# Reshaping a minibinder's interface with a blue copper protein

The target was a protein from Alphaproteobacteria containing a blue (type 1) copper domain, and the sequence used may represent just one domain of it. The binding site consisted mostly of loops, with a few helical residues alongside.

Target sequence: MFLDRRTVTAMLVGLGFSGRAAWAQGKTVDVSMAQSPKMRFVPETVTVKAGDTVKWTNPHNISHTVTFDPSKAATAANAALPAGVEPFDSGAVEEEGTFSHTFTVKGTYKYVCAYHEAMGMVGTVIVT

Starting design, a 91-residue minibinder: QFDIEEFRNRQIQELIRRLSEARSEEELKEAYTEFYEDFMEEFNRELKEEMRRNPDRRLKRRLKRRQRDMLLEFYKIYREFAEAIRRAARQ

This is the structural model for those sequences.
Amino acid sequence: MFLDRRTVTAMLVGLGFSGRAAWAQGKTVDVSMAQSPKMRFVPETVTVKAGDTVKWTNPHNISHTVTFDPSKAATAANAALPAGVEPFDSGAVEEEGTFSHTFTVKGTYKYVCAYHEAMGMVGTVIVT
Amino acid sequence: QFDIEEFRNRQIQELIRRLSEARSEEELKEAYTEFYEDFMEEFNRELKEEMRRNPDRRLKRRLKRRQRDMLLEFYKIYREFAEAIRRAARQ
């Protein structure tokens, strides 16, 4: 059982909320892994509220990652996390693959593609 | 037949050669970017030829996984060079 799927779903059921989807999930914001004119996240910066989900989609034949881990970045500032947030990483997101993450801790999250950071493939999630 | 281990070893030697010539982080990024493009072209050419000889989807997936593993390995080498350049610049 993964933490993001346990987002308080068990607690909401315990409080008698059976229709959890409408108010517990927040919005989903999409980010595409673009290849032209260069490999990048589109949009490069998104602003979401705590409880919102960001969904990354790779429509292309080149694998990418969504890496929120300073130890895997050549420039640690490109993968910076708010205090108290543990690093996380999608692993390889293949063609037609997706990665989703629900952001609960406010702050600025910076991430890289672990394959393409040197070519400028970096992004930012601002959680308010 | 595609000898992926020999290919990897040649690519690592070439990467180290190119990165050793860089004298700044900007030059290092340029060298890595050019290496990456050459590596992808060369690997994809070898993959295409191997798929002509052995059209096996399972083999194709294994070779593409190896390509991704090599890219992570190359980037670890790049990070070491970038750190060394930054360390030298802080004197």
């Amino acid at each position: 059982m993964f933490l993001d799927r346990r987002t308080v779903t068990a607690m909401l059921v315990g409080l008698g909320f059976s229709g959890r989807a409408a108010w517990a999930q927040g919005k989903t914001v999409d980010v595409s892994m673009a290849q032209s004119p260069k490999m990048r996240f589109v949009p490069e910066t998104v602003t979401v509220k705590a409880g919102d989900t960001v969904k990354w989609t790779n429509p292309h034949n080149i694998s990418h990652t969504v890496t929120f881990d300073p130890s895997k970045a050549a420039t640690a500032a490109n993968a910076a996390l708010p205090a108290g947030v543990e690093p996380f990483d999608s692993g390889a997101v293949e063609e037609e693959g997706t990665f989703s993450h629900t952001f609960t801790v406010k702050g600025t999250y910076k991430y890289v593609c672990a394959y393409h950071e040197a070519m400028g493939m970096v992004g930012t999630v601002i959680v308010t | 037949q595609f000898d992926i281990e020999e290919f990897r070893n040649r690519q690592i030697q070439e990467l180290i050669r190119r990165l050793s010539e860089a004298r700044s982080e900007e030059e290092l990024k340029e060298a890595y970017t050019e290496f990456y493009e050459d590596f992808m072209e060369e690997f994809n050419r070898e993959l295409k030829e191997e798929m002509r000889r052995n059209p096996d989807r399972r083999l194709k997936r294994r070779l593409k996984r190896r390509q991704r593993d090599m890219l992570l390995e190359f980037y670890k080498i790049y990070r070491e060079f970038a750190e060394a350049i930054r360390r030298a610049a802080r004197q």

The structures and binding effects described here may be plausible, but all were predicted and none was measured.

At the start, binder helix 2 laid Y32, T33 and Y36 against target M119, with Y36 also reaching target M39 and H116. On binder helix 3, R68, L71 and L72 gathered around target Y115, while Y75, Y78, R79 and R86 lined up near target A74. Each trial made one or more swaps in the reference, meaning the best design so far, and was judged against it.

## Helix 3 and the neighbouring aromatic residues

Trial 1, T33E/R68K/R86P, was expected to hurt badly. In the reference, T33 touched target M119, R68 formed a salt bridge with target E94, and R86 hydrogen-bonded to the backbone of target A74. The variant could not be placed reliably. A charge beside methionine, a shorter basic side chain and a proline in a helix were all possible causes.

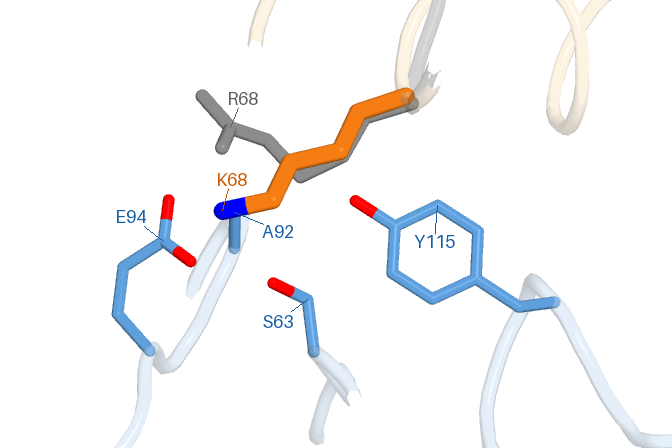
R68K overlaid on the earlier pose near target S63, A92, E94 and Y115, with the old side chain gray, the new one orange and target residues blue. Dashes in these pictures mark polar contacts in a single prediction; some don't hold up in repeat predictions, and the text doesn't count them.

With Y36L/Y75Q/Y78E in trial 2, the modelled interface deteriorated sharply. Y36 had hydrogen-bonded to target H116, Y75 to target E117 and A118, and Y78 had covered target A74 and A118. No dependable pose emerged, perhaps because so much aromatic surface was removed at once.

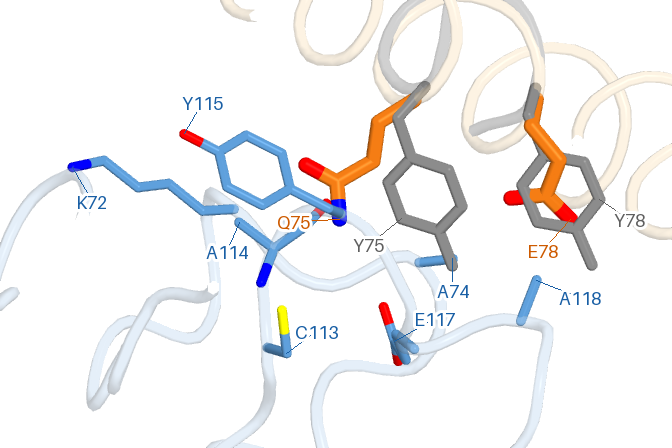
Y75Q/Y78E overlaid on the earlier pose near target A74, Y115, E117 and A118.

Trial 3 made Y32F/L71M, which was expected to hurt considerably. F32 kept target M119 and added A118, while M71 lay against target Y115 as leucine had. Farther along, binder Y75 lost its hold on target A118, and both Y75 and R79 changed backbone partners. That rearrangement may have mattered, but the contacts did not clearly explain so large a loss.

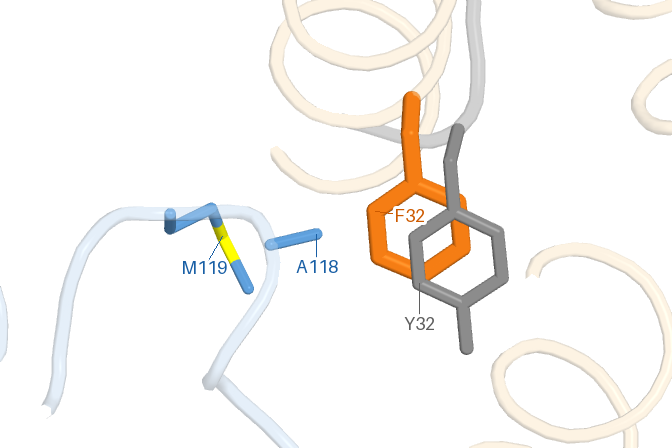
Y32F beside target A118 and M119.

## The backbone around target A74

In trial 4, R79Q alone made the modelled interface deteriorate severely. Arginine had stretched along target K72, A73 and A74 and donated a hydrogen bond to the K72 backbone. With glutamine, the binder's position became uncertain. Glutamine can also donate hydrogen bonds, so the missing ingredient was probably reach or positive charge.

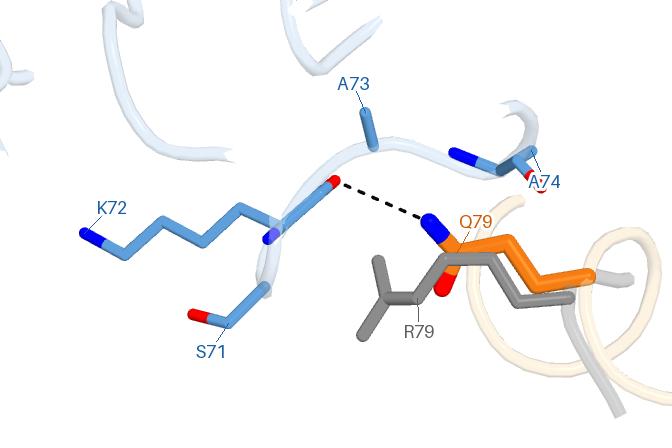
R79Q beside target S71, K72, A73 and A74.

R86I, in trial 5, was expected to hurt. The arginine's hydrogen bond to the backbone of target A74 disappeared, and isoleucine found no lasting contact. A short hydrocarbon side chain offers nothing to a backbone carbonyl, which suggested that this peripheral polar link was useful.

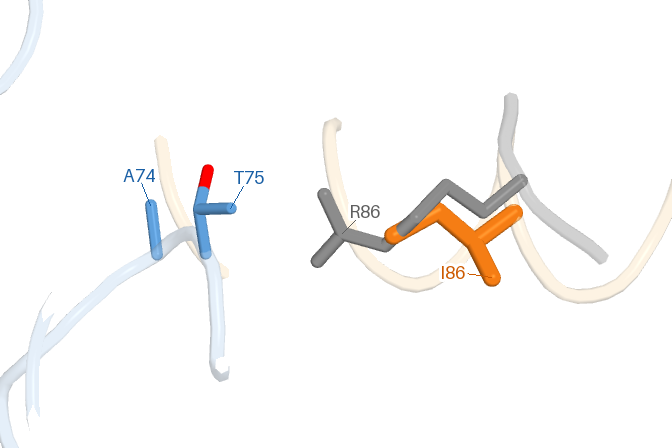
R86I beside target A74 and T75.

Trial 6 tested R79K, and the modelled interface deteriorated, though less than with glutamine. Lysine still lay against target A73 and A74, but it left K72 and bonded to the backbone of target S71. A long cation apparently replaced arginine in part, without matching its broad, flat guanidinium group. The starting design remained the reference.

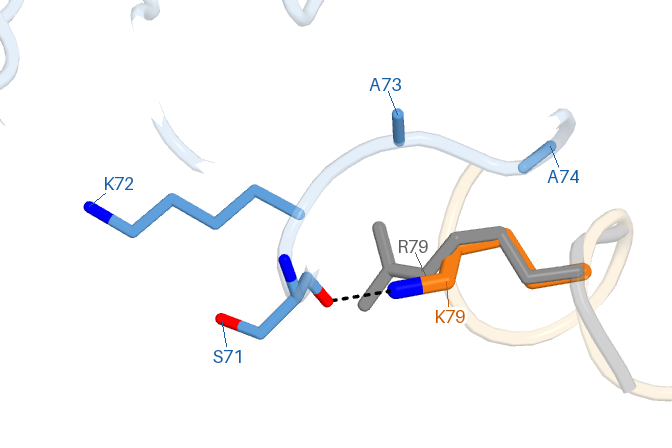
R79K beside target S71, K72, A73 and A74.

## The methionine patch and the centre of the site

In trial 7, E37Y was expected to help. Glutamate on helix 2 had made no consistent contact, whereas tyrosine rested against target M39. Aromatic rings pair well with methionine's flexible, polarizable side chain, so the gain plausibly came from widening the nonpolar contact beside binder Y36. E37Y was carried forward.

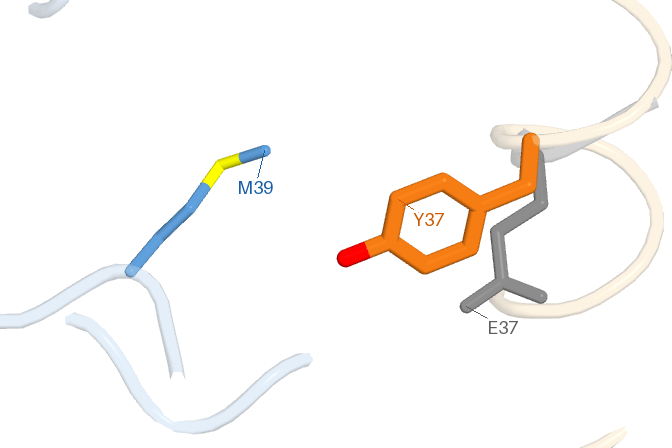
E37Y beside target M39.

Trial 8 combined Y36I/Y78W/R79L, and the modelled interface deteriorated greatly. The variant had no convincing placement. Isoleucine and leucine could not supply the side-chain hydrogen bonds that Y36 and R79 had made to target H116 and K72, and tryptophan may have crowded target A74 and A118. These effects could not be separated.

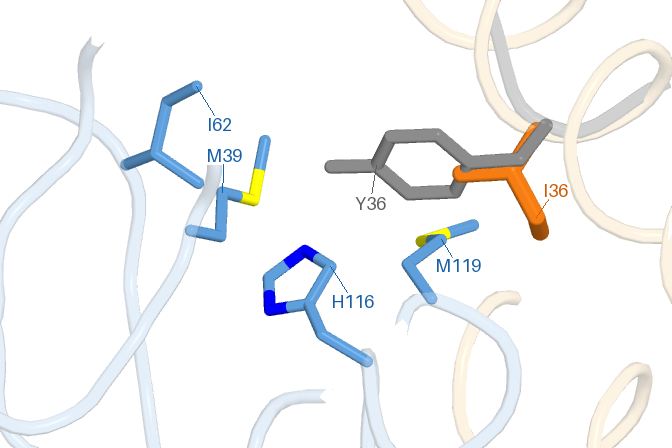
Y36I overlaid on the earlier pose near target M39, I62, H116 and M119.

Y32I/R68K, in trial 9, was expected to hurt a great deal. Y32 had covered target M119, and R68 had lain across target S63, A92 and Y115 while pairing with E94. Neither variant carrying K68 yielded a trustworthy pose, hinting that charge alone was insufficient there, although other swaps accompanied it both times.

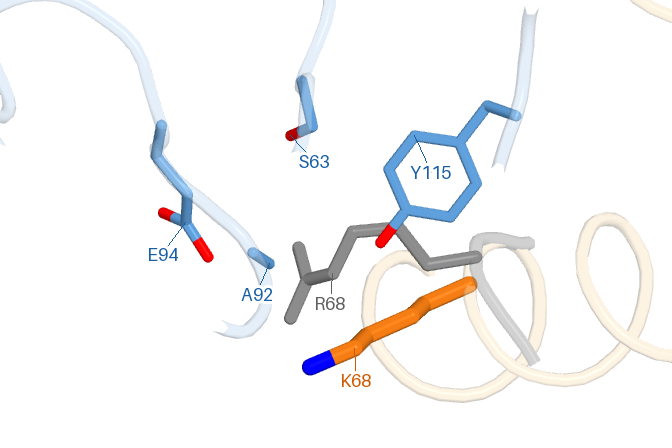
R68K overlaid on the earlier pose near target S63, A92, E94 and Y115.

## The stretch from target Y115 to A118

The modelled changes in trial 10 were L71K/Y75F/R86A, which were expected to hurt severely. They put a charge where leucine had met target Y115, removed the Y75 hydroxyl near target E117 and A118, and cut off the reach of R86 toward target A74. With the resulting pose unresolved, any of them could have contributed.

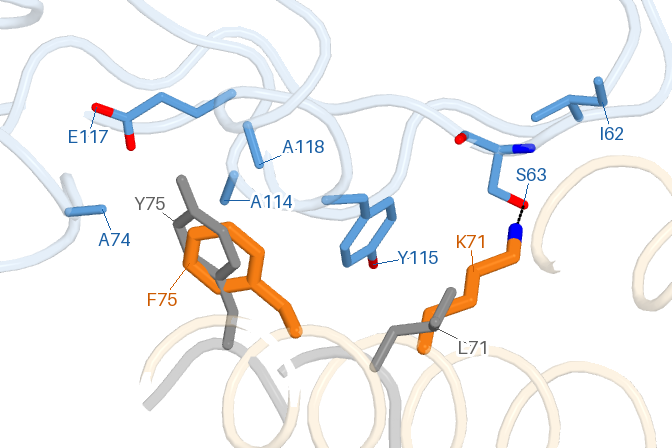
Y75F and L71K near target A74, Y115, E117 and A118.

After Q13R/Y75M/E80P in trial 11, the modelled interface improved. M75 kept contact with target A118 but gave up tyrosine's hydrogen bonds, and neither position 13 nor 80 engaged the target steadily before or after. Elsewhere, Y37 gained target M119, L72 gained target A114, and R79 moved its backbone bond from target K72 to A73. Flexible methionine or the proline in helix 3 may have let the binder settle differently, but no single swap could be credited. All three entered the reference.

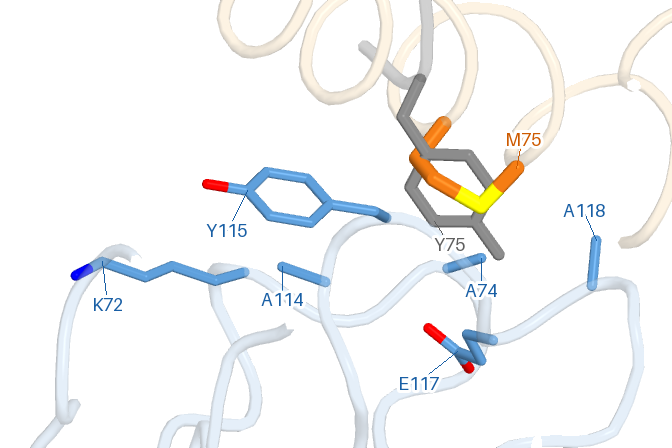
Y75M near target A74, A114, Y115, E117 and A118.

Trial 12, E21S/T33Y/M75D, was expected to hurt substantially. The binder shifted, with Y33 reaching beyond target M119 to K38 and M39, and D75 bonding to the backbone of target E117 and A118. Position 21 stayed out of contact. Meanwhile, Y36 and Y37 lost target M119, and Y32 lost target A118. The new hydrogen bonds probably could not repay the lost packing and the cost of taking a carboxylate out of water.

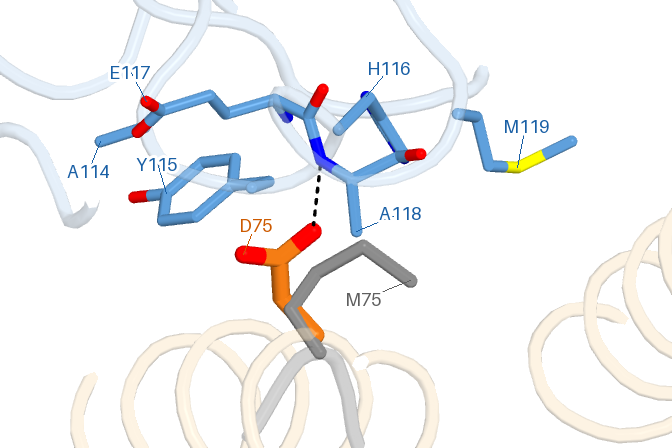
M75D near target Y115, E117, A118 and M119, with the old binder overlaid on the new pose.

## Around target H116 and its flanks

With Y36R/L71N in trial 13, the modelled interface deteriorated drastically. Y36 had nestled among target M39, H116 and M119, and L71 against target Y115. No reliable complex was obtained, consistent with charged or polar groups being poor partners for these largely nonpolar surfaces.

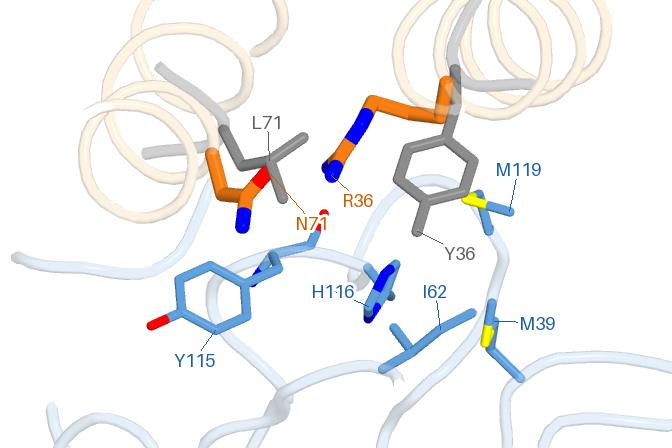
Y36R/L71N overlaid on the earlier pose near target M39, Y115, H116 and M119.

Trial 14 introduced Y36W/L72W and was expected to hurt. W36 retained tyrosine's partners, including the hydrogen bond to target H116, and added target I62. W72 kept target A114 and Y115 and added target K72. The contacts left the loss unexplained, though the bulky rings may have fitted less comfortably.

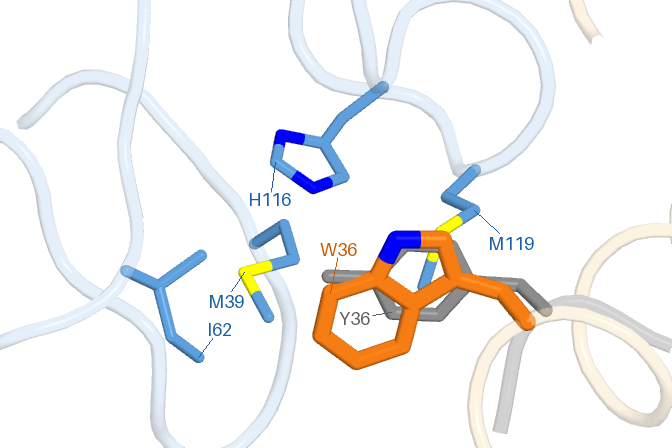
Y36W beside target M39, I62, H116 and M119.

In trial 15, Y32F/A82L improved the modelled interface. F32 covered target A118 and M119 as tyrosine had, while L82 only grazed target A74 and T75, where alanine had made no steady contact. Binder K29 gained target M119, and M75 spread onto target Y115 and E117, suggesting a snugger fit overall. Y32F had also appeared in the unfavourable trial 3, so the accompanying swap or the background evidently mattered. Both swaps were kept.

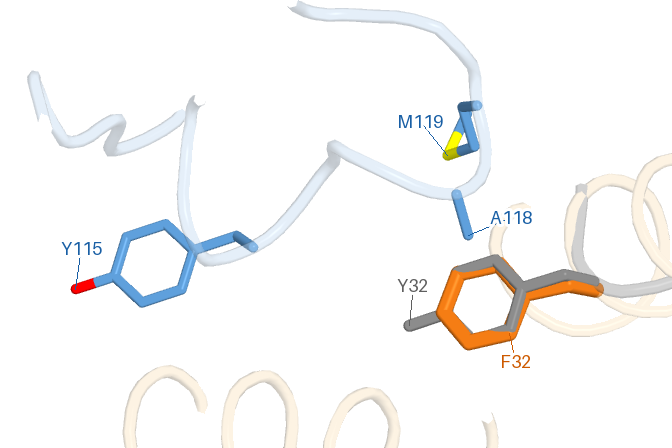
Y32F beside target Y115, A118 and M119.

## The salt bridge to target E94

R68I/M75A, in trial 16, was expected to hurt. Isoleucine still touched target S63 and Y115 but lost A92 and the salt bridge to E94. Alanine gave up methionine's packing against target Y115, E117 and A118, merely brushing A114. Lost charge pairing and a gap under helix 3 were both reasonable explanations.

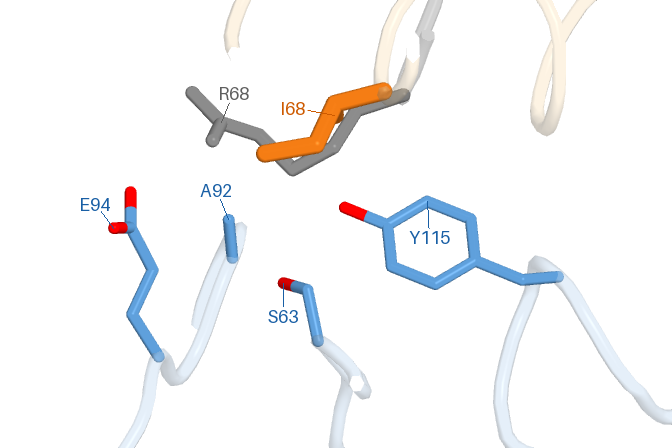
R68I beside target S63, A92, E94 and Y115.

Trial 17 paired Y36N/R68Y, and the modelled interface deteriorated steeply. The binder found no well-defined position. Asparagine was probably too small and polar to span target M39 and M119 as Y36 had, and tyrosine lacked arginine's charge for target E94.

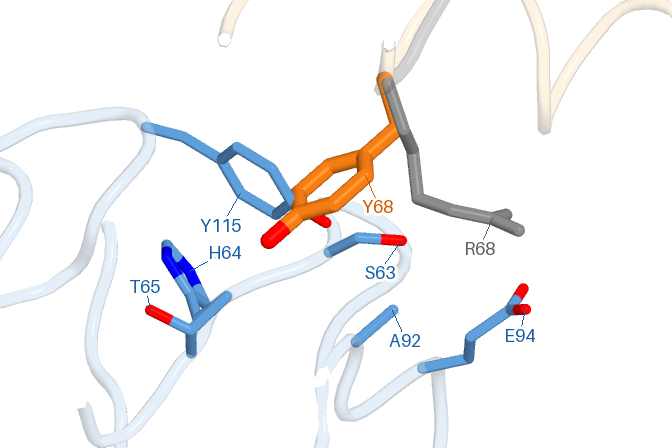
R68Y overlaid on the earlier pose near target S63, A92, E94 and Y115.

## Helix 2 against target M39 and M119

In trial 18, Y36E/Y37R/R68Q was expected to hurt. In a shifted pose, E36 still hydrogen-bonded to target H116 but traded the methionines for target I62. R37 left target M119 and made a backbone hydrogen bond with target N61, while Q68 kept only target A92. Preserving the histidine bond apparently could not offset the lost packing and salt bridge.

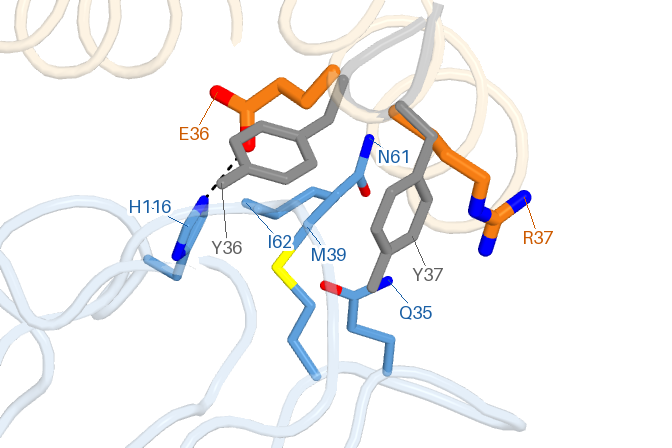
Y36E/Y37R near target M39, N61, I62 and H116, with the old binder overlaid on the new pose.

Trial 19 made Y36V alone, and the modelled interface deteriorated sharply. Valine touched target M119 but no longer reached M39 or H116. Binder Y37 gained bonds to the backbone of target Q35 and M39, and binder M40 met target M39, without making up the difference. This isolated swap suggested that tyrosine's combination of reach, ring and hydroxyl was hard to replace.

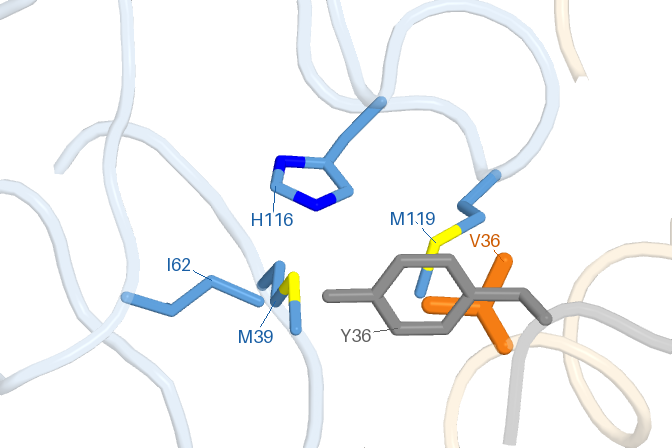
Y36V beside target M39, I62, H116 and M119.

## The interface as a whole

The best design was the reference from trial 15, carrying Q13R/Y32F/E37Y/Y75M/E80P/A82L. Its interface was modelled with confidence and was greatly improved over the start.

Final sequence: QFDIEEFRNRQIRELIRRLSEARSEEELKEAFTEFYYDFMEEFNRELKEEMRRNPDRRLKRRLKRRQRDMLLEFMKIYRPFLEAIRRAARQ

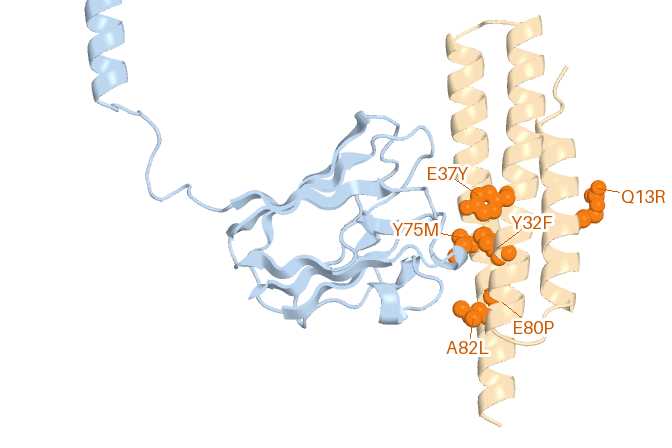
The final complex, with the target pale blue, the binder pale orange and side chains that differ from the start as orange spheres.

On binder helix 2, the predictions favored aromatic cover for the target's methionines. Y36 packed against target M39 and M119 and bonded to H116, and every variant replacing it fared worse. F32 and Y37 flanked it, both ending on target M119, and E37Y was the only gain traceable to one swap.

On helix 3, they favored an uncharged middle with arginines toward the ends. L71, L72, M75 and Y78 covered the surface around target Y115 and A118. R68 paired with target E94, R79 lay against target A74, and R86 finished hydrogen-bonded to target T75. Single swaps supported R79 and R86, whereas the case for R68 rested on combinations.

The predictions argued against shortening those arginines, shrinking Y36, or placing charged and polar side chains in the nonpolar middle. Extra bulk and extra hydrogen bonds did not assure a better modelled interface, particularly when the binder's rings lost their packing on target M119.